The target is a tail assembly chaperone from Idiomarinaceae.

Target sequence: MGFKFKRVNEITWPVTADVPQDGGKTEKHDFFCRFRYITRSEFNRLQALGEEALMRHVIVGVGETKEDIDTTEKTIREVTEVPYYTSAIYQAFLKVLIGAEAKN

Starting nanobody, numbered sequentially along the chain: QVQLVESGGGSVQAGGSLRLSCAASGTTSSIHTMGWFRQAPGKEREGVAALIAFDGSTYYADSVKGRFTVSLDNAKNTVYLQMNSLKPEDTALYYCAAALYRPGNWANEDQWAYWGQGTQVTVSA

The two are predicted to dock like this:
């Protein structure tokens, strides 16, 4: 009997972005991102290539609800081209890596 | 921006071999996965093979496993499709594709950001 892993290959995780609004305030945009599981060695190799390479590997899709994850390249690219959405997704992924609960 | 240029298509008799090439240019460091698709007349475009650039993992359609091999030359930013034991049903327009994000389903066209114009492969009986 070996060690019994409690891991999943993909995980859908909540993300909160603070979206700038006209007039100097922000609004929260709550959505979901689906991430691929990675090992420590995969993480080290990808992070050495850069945070962009890491994000391109681990992002599987985005959606307004956890049931409606859109995995199309166009949607992922359009969302990740917006800096405050990309920043929010990356922060959410860091929480997945360390096993932190999905909260700010 | 990524540009993809296929070459190596042609006509061959059944049982023969061809090697397709796809040269990538532009912001090629942003490419996560390279792939090959094909479309026969009157049919939907289908995935043939894919290769993840950073670790070399490969995927194949069941119809080509054991006959086709995808490979990558990182120094040239060129992906190859070696096609052996060709059959008439392999006749199609073959497209190279690049995905900027890891495809959830590599055979699904909507996972891929950039496409070549295609190269024709014709396999006669």
């Amino acid at each position: 009997m070996g060690f019994k892993f409690k891991r999943v290959n993909e995980i859908t995780w909540p993300v909160t972005a603070d979206v700038p609004q006209d007039g100097g305030k922000t609004e929260k945009h709550d959505f979901f991102c689906r991430f691929r599981y990675i090992t420590r060695s995969e993480f080290n190799r990808l992070q050495a290539l850069g945070e962009e390479a890491l994000m391109r590997h681990v992002i599987v899709g985005v959606g307004e609800t956890k049931e409606d994850i859109d995995t199309t390249e166009k949607t992922i690219r359009e969302v990740t081209e917006v800096p405050y959405y990309t920043s929010a997704i990356y922060q959410a992924f860091l929480k997945v890596l360390i096993g932190a609960e999905a909260k700010n | 921006q990524v540009q993809l240029v296929e070459s190596g298509g042609g006509s061959v008799q059944a049982g023969g071999s061809l090697r397709l090439s796809c040269a990538a240019s532009g912001t090629t460091s942003s490419i996560h996965t390279m792939g090959w698709f094909r479309q026969a007349p009157g049919k939907e475009r289908e995935g043939v093979a894919a290769l993840i650039a950073f670790d070399g993992s490969t995927y194949y359609a069941d119809s080509v496993k054991g006959r086709f091999t995808v490979s990558l030359d990182n120094a040239k930013n060129t992906v190859y499709l070696q096609m052996n034991s060709l059959k008439p049903e392999d006749t199609a327009l073959y497209y190279c594709a690049a995905a900027l994000y890891r495809p959830g389903n590599w055979a699904n066209e909507d996972q891929w950001a950039y496409w070549g114009q295609g190269t024709q492969v014709t396999v006669s009986a």

All structures and binding effects described here are computed predictions, and none has been measured in an experiment.

## Round 1: Leu100 and Ala113

In the binder's CDR3, the mutations are Leu100 to Thr and Ala113 to Gly. The backbone of Leu100 hydrogen-bonds to target Arg56, and Ala113 rests against target Glu73. The variant scores about level with the starting design, which remains the baseline.

Thr100 bonds to both target residues through its backbone and side chain, while Gly113 trades packing for a backbone bond to Glu73. The new bonds may only repay the cost of displacing water.

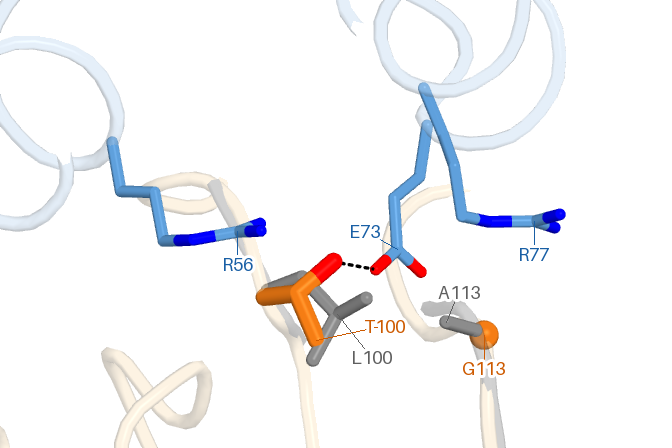
Leu100 to Thr and Ala113 to Gly, with old side chains in gray, new ones in orange, and target Arg56, Glu73 and Arg77 in blue. Each close-up shows one of several predicted models, with close polar atoms joined by dashes; the description keeps to bonds found in a majority of the models.

## Round 2: Tyr101 and Asp110

This round pairs Tyr101 to Asp with Asp110 to Ser, both in CDR3. Tyr101 lies against target Met55, Arg56, Ile59, Ile76, Arg77 and Thr80, hydrogen-bonding to the last. Asp110 contacts target Thr72 and shares a backbone-to-backbone bond with Glu73.

Predicted affinity decreases sharply, and the pair is dropped. The variant cannot be placed reliably on the target. Putting a small charged group on a partly nonpolar patch is a plausible cause, though Ser110 may contribute.

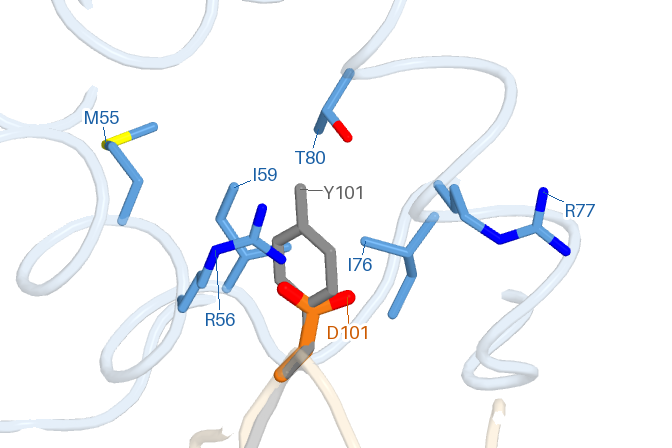
Tyr101 to Asp, overlaid on the baseline pose, among target Met55, Arg56, Ile59, Ile76, Arg77 and Thr80.

## Round 3: Leu100

Leu100 to Gly removes the side chain from a residue whose backbone bonds to target Arg56. Predicted affinity is essentially unchanged, and leucine stays.

Gly100 keeps that bond. The backbones of binder Gly100 and Tyr101 also reach target Glu73, and that of binder Ser30 reaches Arg56. The leucine side chain appears to contribute little.

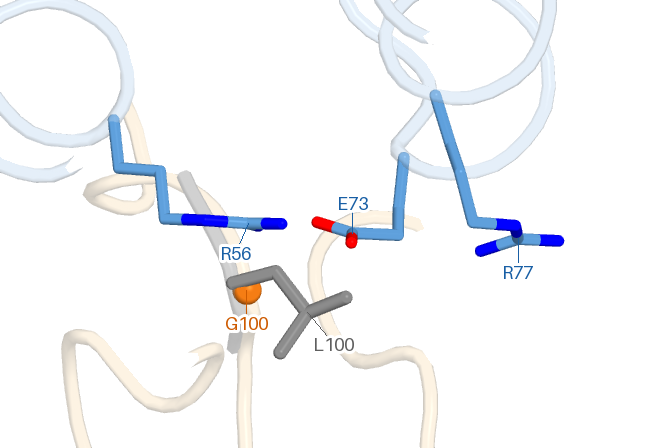
Leu100 to Gly beside target Arg56, Glu73 and Arg77.

## Round 4: Gly104

Gly104 to Ser alters a CDR3 residue with no stable target contact. The variant scores above the baseline, and Ser104 is carried forward.

The serine only grazes target Arg36, Val60 and Thr71. These light contacts may help, or serine may steady the loop by allowing fewer backbone shapes than glycine.

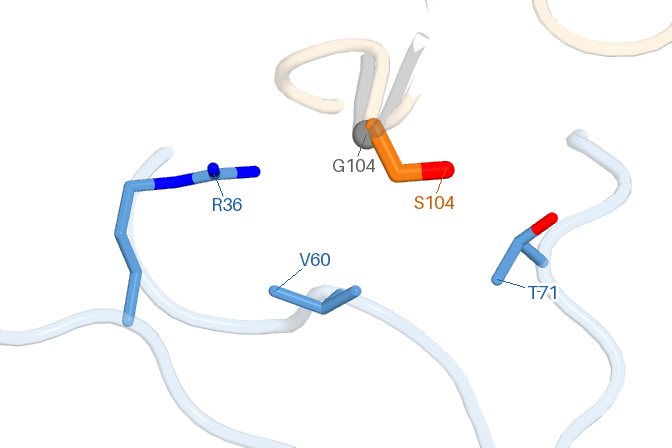
Gly104 to Ser near target Arg36, Val60 and Thr71.

## Round 5: Ser30

In CDR1, Ser30 to Glu replaces a residue in faint contact with target Arg56. The modelled interaction is about as strong as before, so the baseline keeps serine.

Glu30 settles against Arg56. The charges are complementary, but the attraction may be offset by the cost of ordering and dehydrating a flexible side chain.

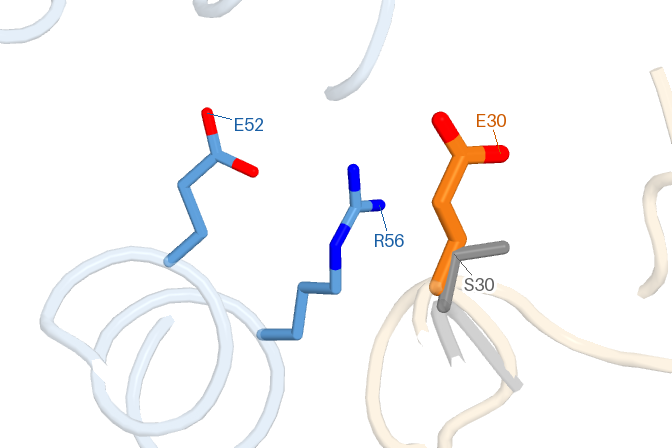
Ser30 to Glu with target Glu52 and Arg56.

## Round 6: Tyr101, Arg102 and Ala107

CDR3 receives Tyr101 to Phe, Arg102 to Tyr and Ala107 to Arg. Tyr101 covers the patch around target Ile76 and bonds to Thr80. Arg102 lies against target His57 and the similarly charged Arg36, pairing its backbone with that of Arg56. Ala107 has no lasting contact. The modelled interaction gets stronger, and all three mutations enter the baseline.

Phe101 contacts target Arg56, Ile76, Arg77 and Thr80 without the hydroxyl bond. Tyr102 keeps the backbone pairing and meets Arg36, His57 and Val60, while Arg107 finds no steady partner. Elsewhere, binder Phe54 gains target Leu49, and binder Gln111 loses its bond to the backbone of target Thr71. A neutral ring at 102 plausibly relieves repulsion while preserving packing, but the credit cannot be assigned to one mutation.

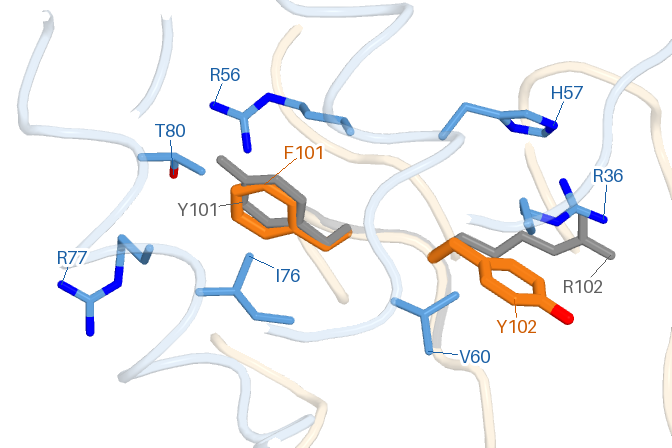
Tyr101 to Phe and Arg102 to Tyr against target Arg36, Arg56, His57, Val60, Ile76, Arg77 and Thr80.

## Round 7: Tyr102, Asp110 and Gln111

The mutations are Tyr102 to Thr, Asp110 to Lys and Gln111 to Tyr. Tyr102 touches target Arg36, His57 and Val60, Asp110 engages Thr72 and Glu73, and Gln111 touches and hydrogen-bonds to Thr71. The variant scores far below the baseline and is set aside.

No dependable binding arrangement emerges. The lost ring, the reversed charge and the added bulk beside Thr71 could each be responsible.

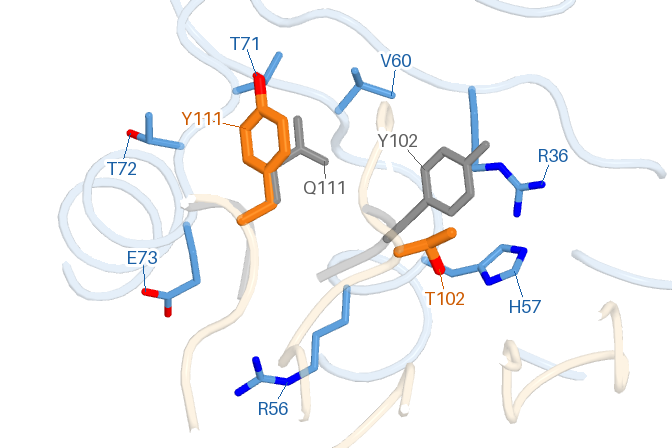
Tyr102 to Thr and Gln111 to Tyr, overlaid on the baseline pose, near target Arg36, His57, Val60 and Thr71.

## Round 8: Leu100, Tyr102 and Ala113

Here Leu100 to Val joins Tyr102 to Leu and Ala113 to Thr. Leu100 and Tyr102 both make backbone bonds to target Arg56, the tyrosine ring sits by Arg36 and His57, and Ala113 touches Glu73. The modelled interaction gets much weaker, and none is kept.

The variant's position is too uncertain to read contacts from it. As in round 7, the ring at 102 is gone, which suggests a shared cause without isolating it.

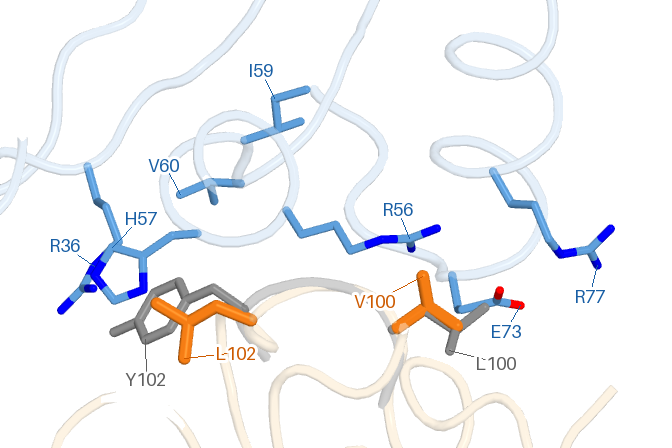
Tyr102 to Leu and Leu100 to Val, superimposed on the baseline pose, near target Arg36, Arg56, His57 and Glu73.

## Round 9: Tyr102

Tyr102 to Ile is made alone, at the residue lying against target Arg36, His57 and Val60. Predicted affinity decreases steeply, so tyrosine stays.

Again there is no trustworthy complex, and this time a single mutation is enough. Being neutral and hydrophobic is evidently insufficient here. A flat ring probably fits against arginine and histidine in a way that a branched side chain cannot.

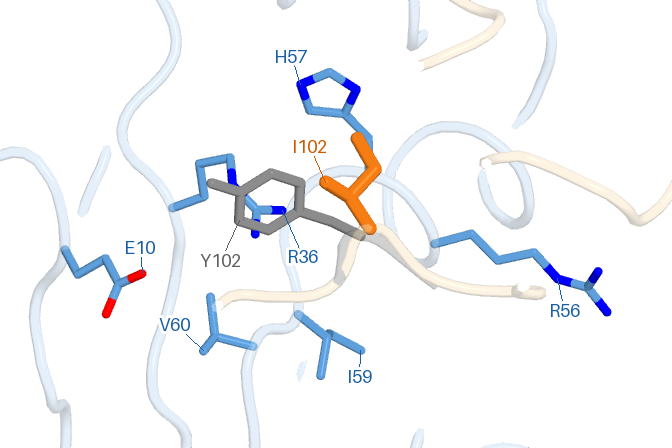
Tyr102 to Ile with target Glu10, Arg36, Arg56, His57, Ile59 and Val60.

## Round 10: His32 and Gln111

His32 to Tyr in CDR1 accompanies Gln111 to Leu. His32 contacts target Arg56 and His57 and hydrogen-bonds to the latter, while Gln111 bonds to target Thr71. The pair scores far below the baseline and is discarded.

The binder finds no well-defined placement. Tyrosine may crowd His57, and leucine cannot make glutamine's side-chain bond, but these effects cannot be separated.

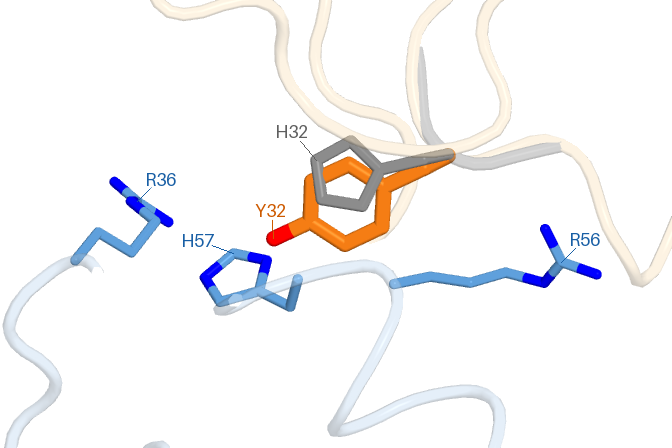
His32 to Tyr, overlaid on the baseline pose, beside target Arg56 and His57.

## Round 11: Phe54 and Leu100

This round combines Phe54 to Val in CDR2 with Leu100 to Tyr. Phe54 nestles among target Arg45, Leu46, Leu49 and His57, and Leu100 supplies its backbone bond to Arg56. A large decrease in predicted affinity follows, and the baseline stands.

Val54 only brushes the ring's former partners. Tyr100 bonds to target Glu52 and leans on Arg56 and Arg77. Other contacts shift too, with binder Phe101 losing target Thr80 and binder Tyr102 losing Val60. Both an underfilled patch at 54 and a disturbed CDR3 are plausible causes.

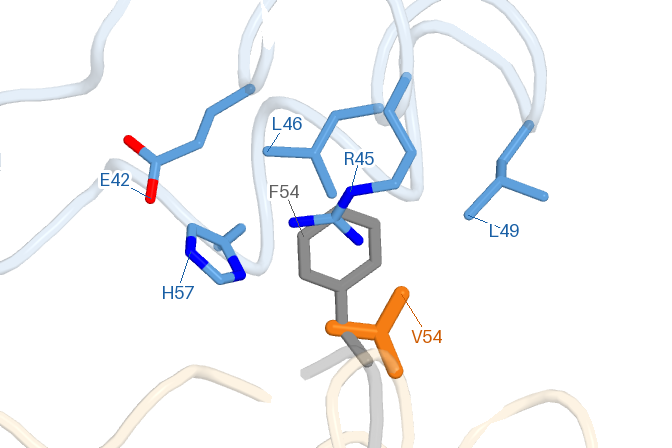
Phe54 to Val among target Glu42, Arg45, Leu46, Leu49 and His57.

## Round 12: Ala53 and Asn105

Ala53 to Pro in CDR2 and Asn105 to Asp in CDR3 change residues with no persistent target contact. Predicted affinity increases, making this variant the baseline.

Neither new residue engages the target steadily, so contacts do not explain the gain. Proline might stiffen the loop carrying Phe54, or aspartate might complement the arginine-rich site from a distance.

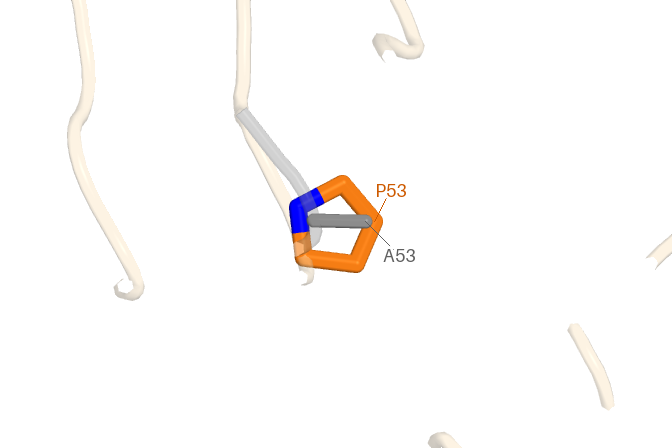
Ala53 to Pro, with no target residue near enough to show.

## Round 13: Trp112

Trp112 to Phe changes a CDR3 residue that only skims target Glu73. The modelled interaction gets far weaker, and tryptophan is retained.

Phe112 has no stable target contact. Binder Asp110 loses both its contact with target Thr72 and its backbone bond with Glu73, while the bond from binder Gln111 moves to the backbone of Thr71. Tryptophan probably supports the loop shape that positions these neighbours.

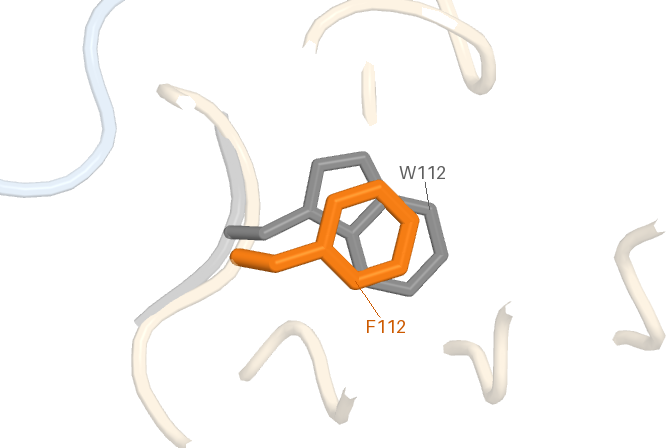
Trp112 to Phe, with no target residue within drawing distance.

## Round 14: Phe54, Phe101 and Tyr102

The mutations are Phe54 to Leu, Phe101 to Tyr and Tyr102 to Phe. Phe54 occupies the patch around target Leu46, Phe101 the one around Ile76, and Tyr102 the surface of Arg36 and His57. The variant scores below the baseline and is not adopted.

Leu54 keeps only a backbone bond to target Arg45. Tyr101 regains Met55, Ile59 and the Thr80 bond but loses Arg77. Phe102 preserves the packing and the Arg56 pairing, though not a backbone bond to Arg36. Lost packing at 54 is a likely contributor, but it is not tested alone.

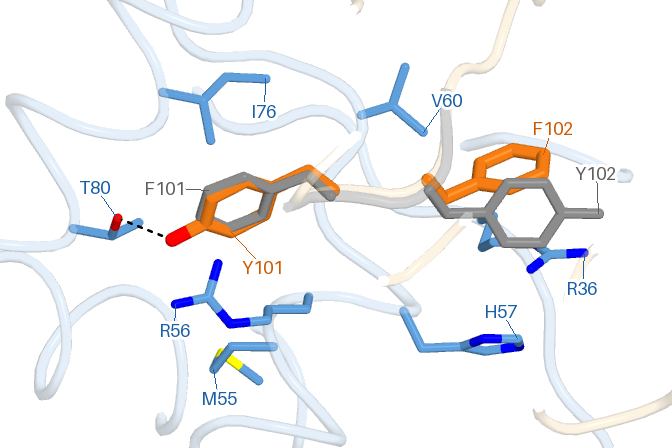
Phe101 to Tyr and Tyr102 to Phe near target Arg36, Met55, Arg56, His57, Ile76 and Thr80.

## Round 15: Phe54

Phe54 to Tyr adds a hydroxyl to the ring contacting target Arg45, Leu46, Leu49 and His57. Predicted affinity decreases, and phenylalanine stays.

Tyr54 keeps the same partners, and binder Phe101 gains target Ile59, so the contacts leave the loss unexplained. The hydroxyl may be costly to bury near the leucines without a bonding partner.

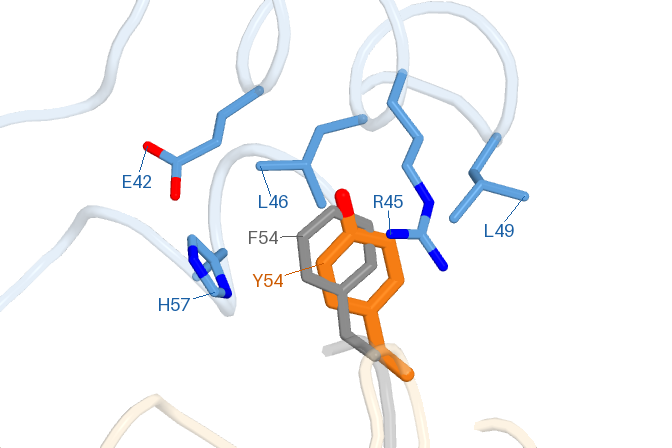
Phe54 to Tyr beside target Glu42, Arg45, Leu46, Leu49 and His57.

## Round 16: His32

His32 to Asp replaces a ring that rests on target His57 and hydrogen-bonds to it. The result scores far below the baseline, which keeps histidine.

Asp32 still bonds to His57 but no longer lies closely against it, and a new contact between binder Phe54 and target Glu42 does not compensate. Histidine's particular size and shape probably matter beyond its hydrogen bond.

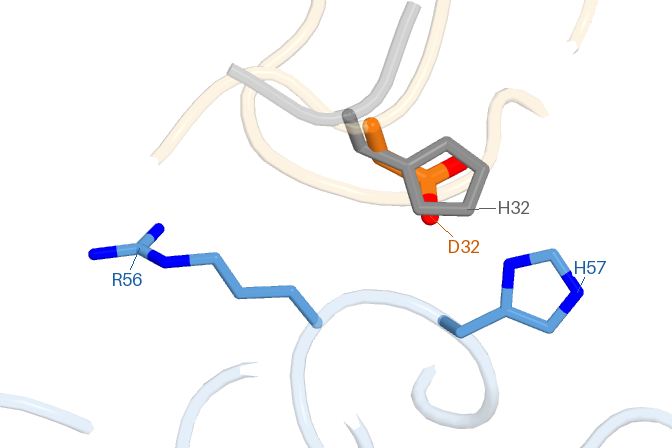
His32 to Asp with target Arg56 and His57.

## Round 17: Phe101, Tyr102 and Asp110

Phe101 to Asn comes with Tyr102 to Arg and Asp110 to Glu. The rings cover the patches around target Ile76 and Arg36, respectively, and Asp110 meets Thr72 and Glu73. The modelled interaction gets much weaker, leaving the baseline unchanged.

No bound arrangement is predicted with confidence. Lost nonpolar surface at 101 and renewed repulsion at 102 may combine, and Glu110 could also matter. Arg102 alone seems an incomplete explanation, since the starting design forms a defined interface with it.

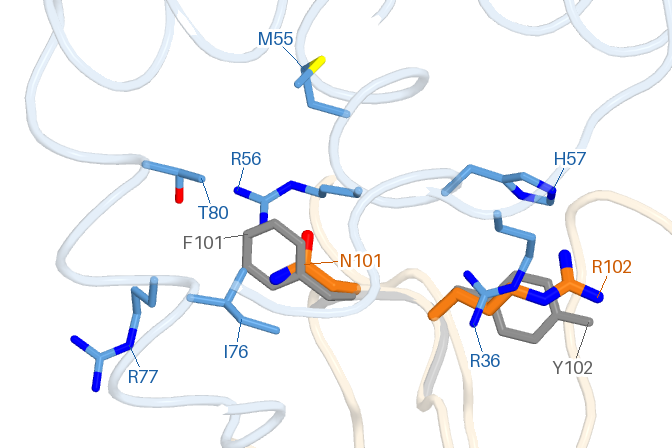
Tyr102 to Arg and Phe101 to Asn, overlaid on the baseline pose, near target Arg36, Arg56, His57, Ile76 and Thr80.

## What the target favors

The best design is the round 12 variant, carrying Ala53 to Pro, Tyr101 to Phe, Arg102 to Tyr, Gly104 to Ser, Asn105 to Asp and Ala107 to Arg. It scores far above the start, and its interface is predicted with confidence.

Final sequence: QVQLVESGGGSVQAGGSLRLSCAASGTTSSIHTMGWFRQAPGKEREGVAALIPFDGSTYYADSVKGRFTVSLDNAKNTVYLQMNSLKPEDTALYYCAAALFYPSDWRNEDQWAYWGQGTQVTVSA

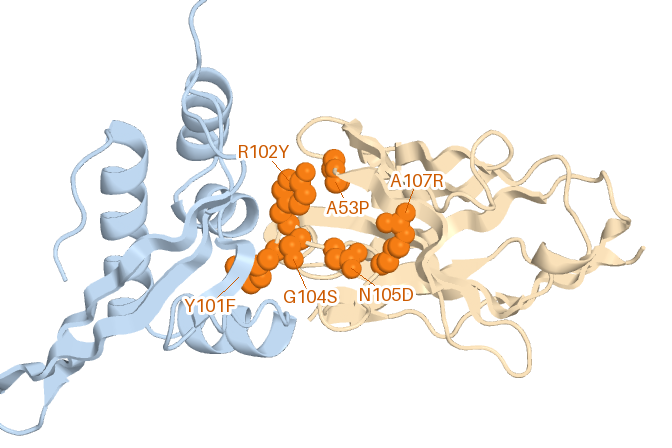
The final complex, with the target in pale blue, the binder in pale orange and the mutated side chains as orange spheres.

The predictions favor an interface built on rings. Binder Phe54 covers target Arg45, Leu46, Leu49 and His57, and binder His32 both touches and bonds to His57. Position 101 suits an aromatic side chain against target Arg56, Ile76, Arg77 and Thr80, although no round isolates phenylalanine from tyrosine. Position 102 favors a neutral ring beside target Arg36 and His57, with tyrosine the best supported.

Around these, the models favor keeping the backbone bonds from binder positions 100 and 102 to target Arg56, and the hold of Asp110 and Gln111 on target Thr71 through Glu73, apparently supported by Trp112. Ser104 helps on its own, and Pro53 and Asp105 help as a pair, despite little or no direct contact.

The predictions argue against isoleucine at 102, aspartate at 32, tyrosine at 54 and phenylalanine at 112, each tested alone. Small polar residues at 101, aliphatic ones at 54 and replacements at 110 or 111 also look unfavorable, but are seen only in combinations. Extra contacts from glutamate at 30, or from threonine or glycine at 100, bring no predicted gain in the variants tried.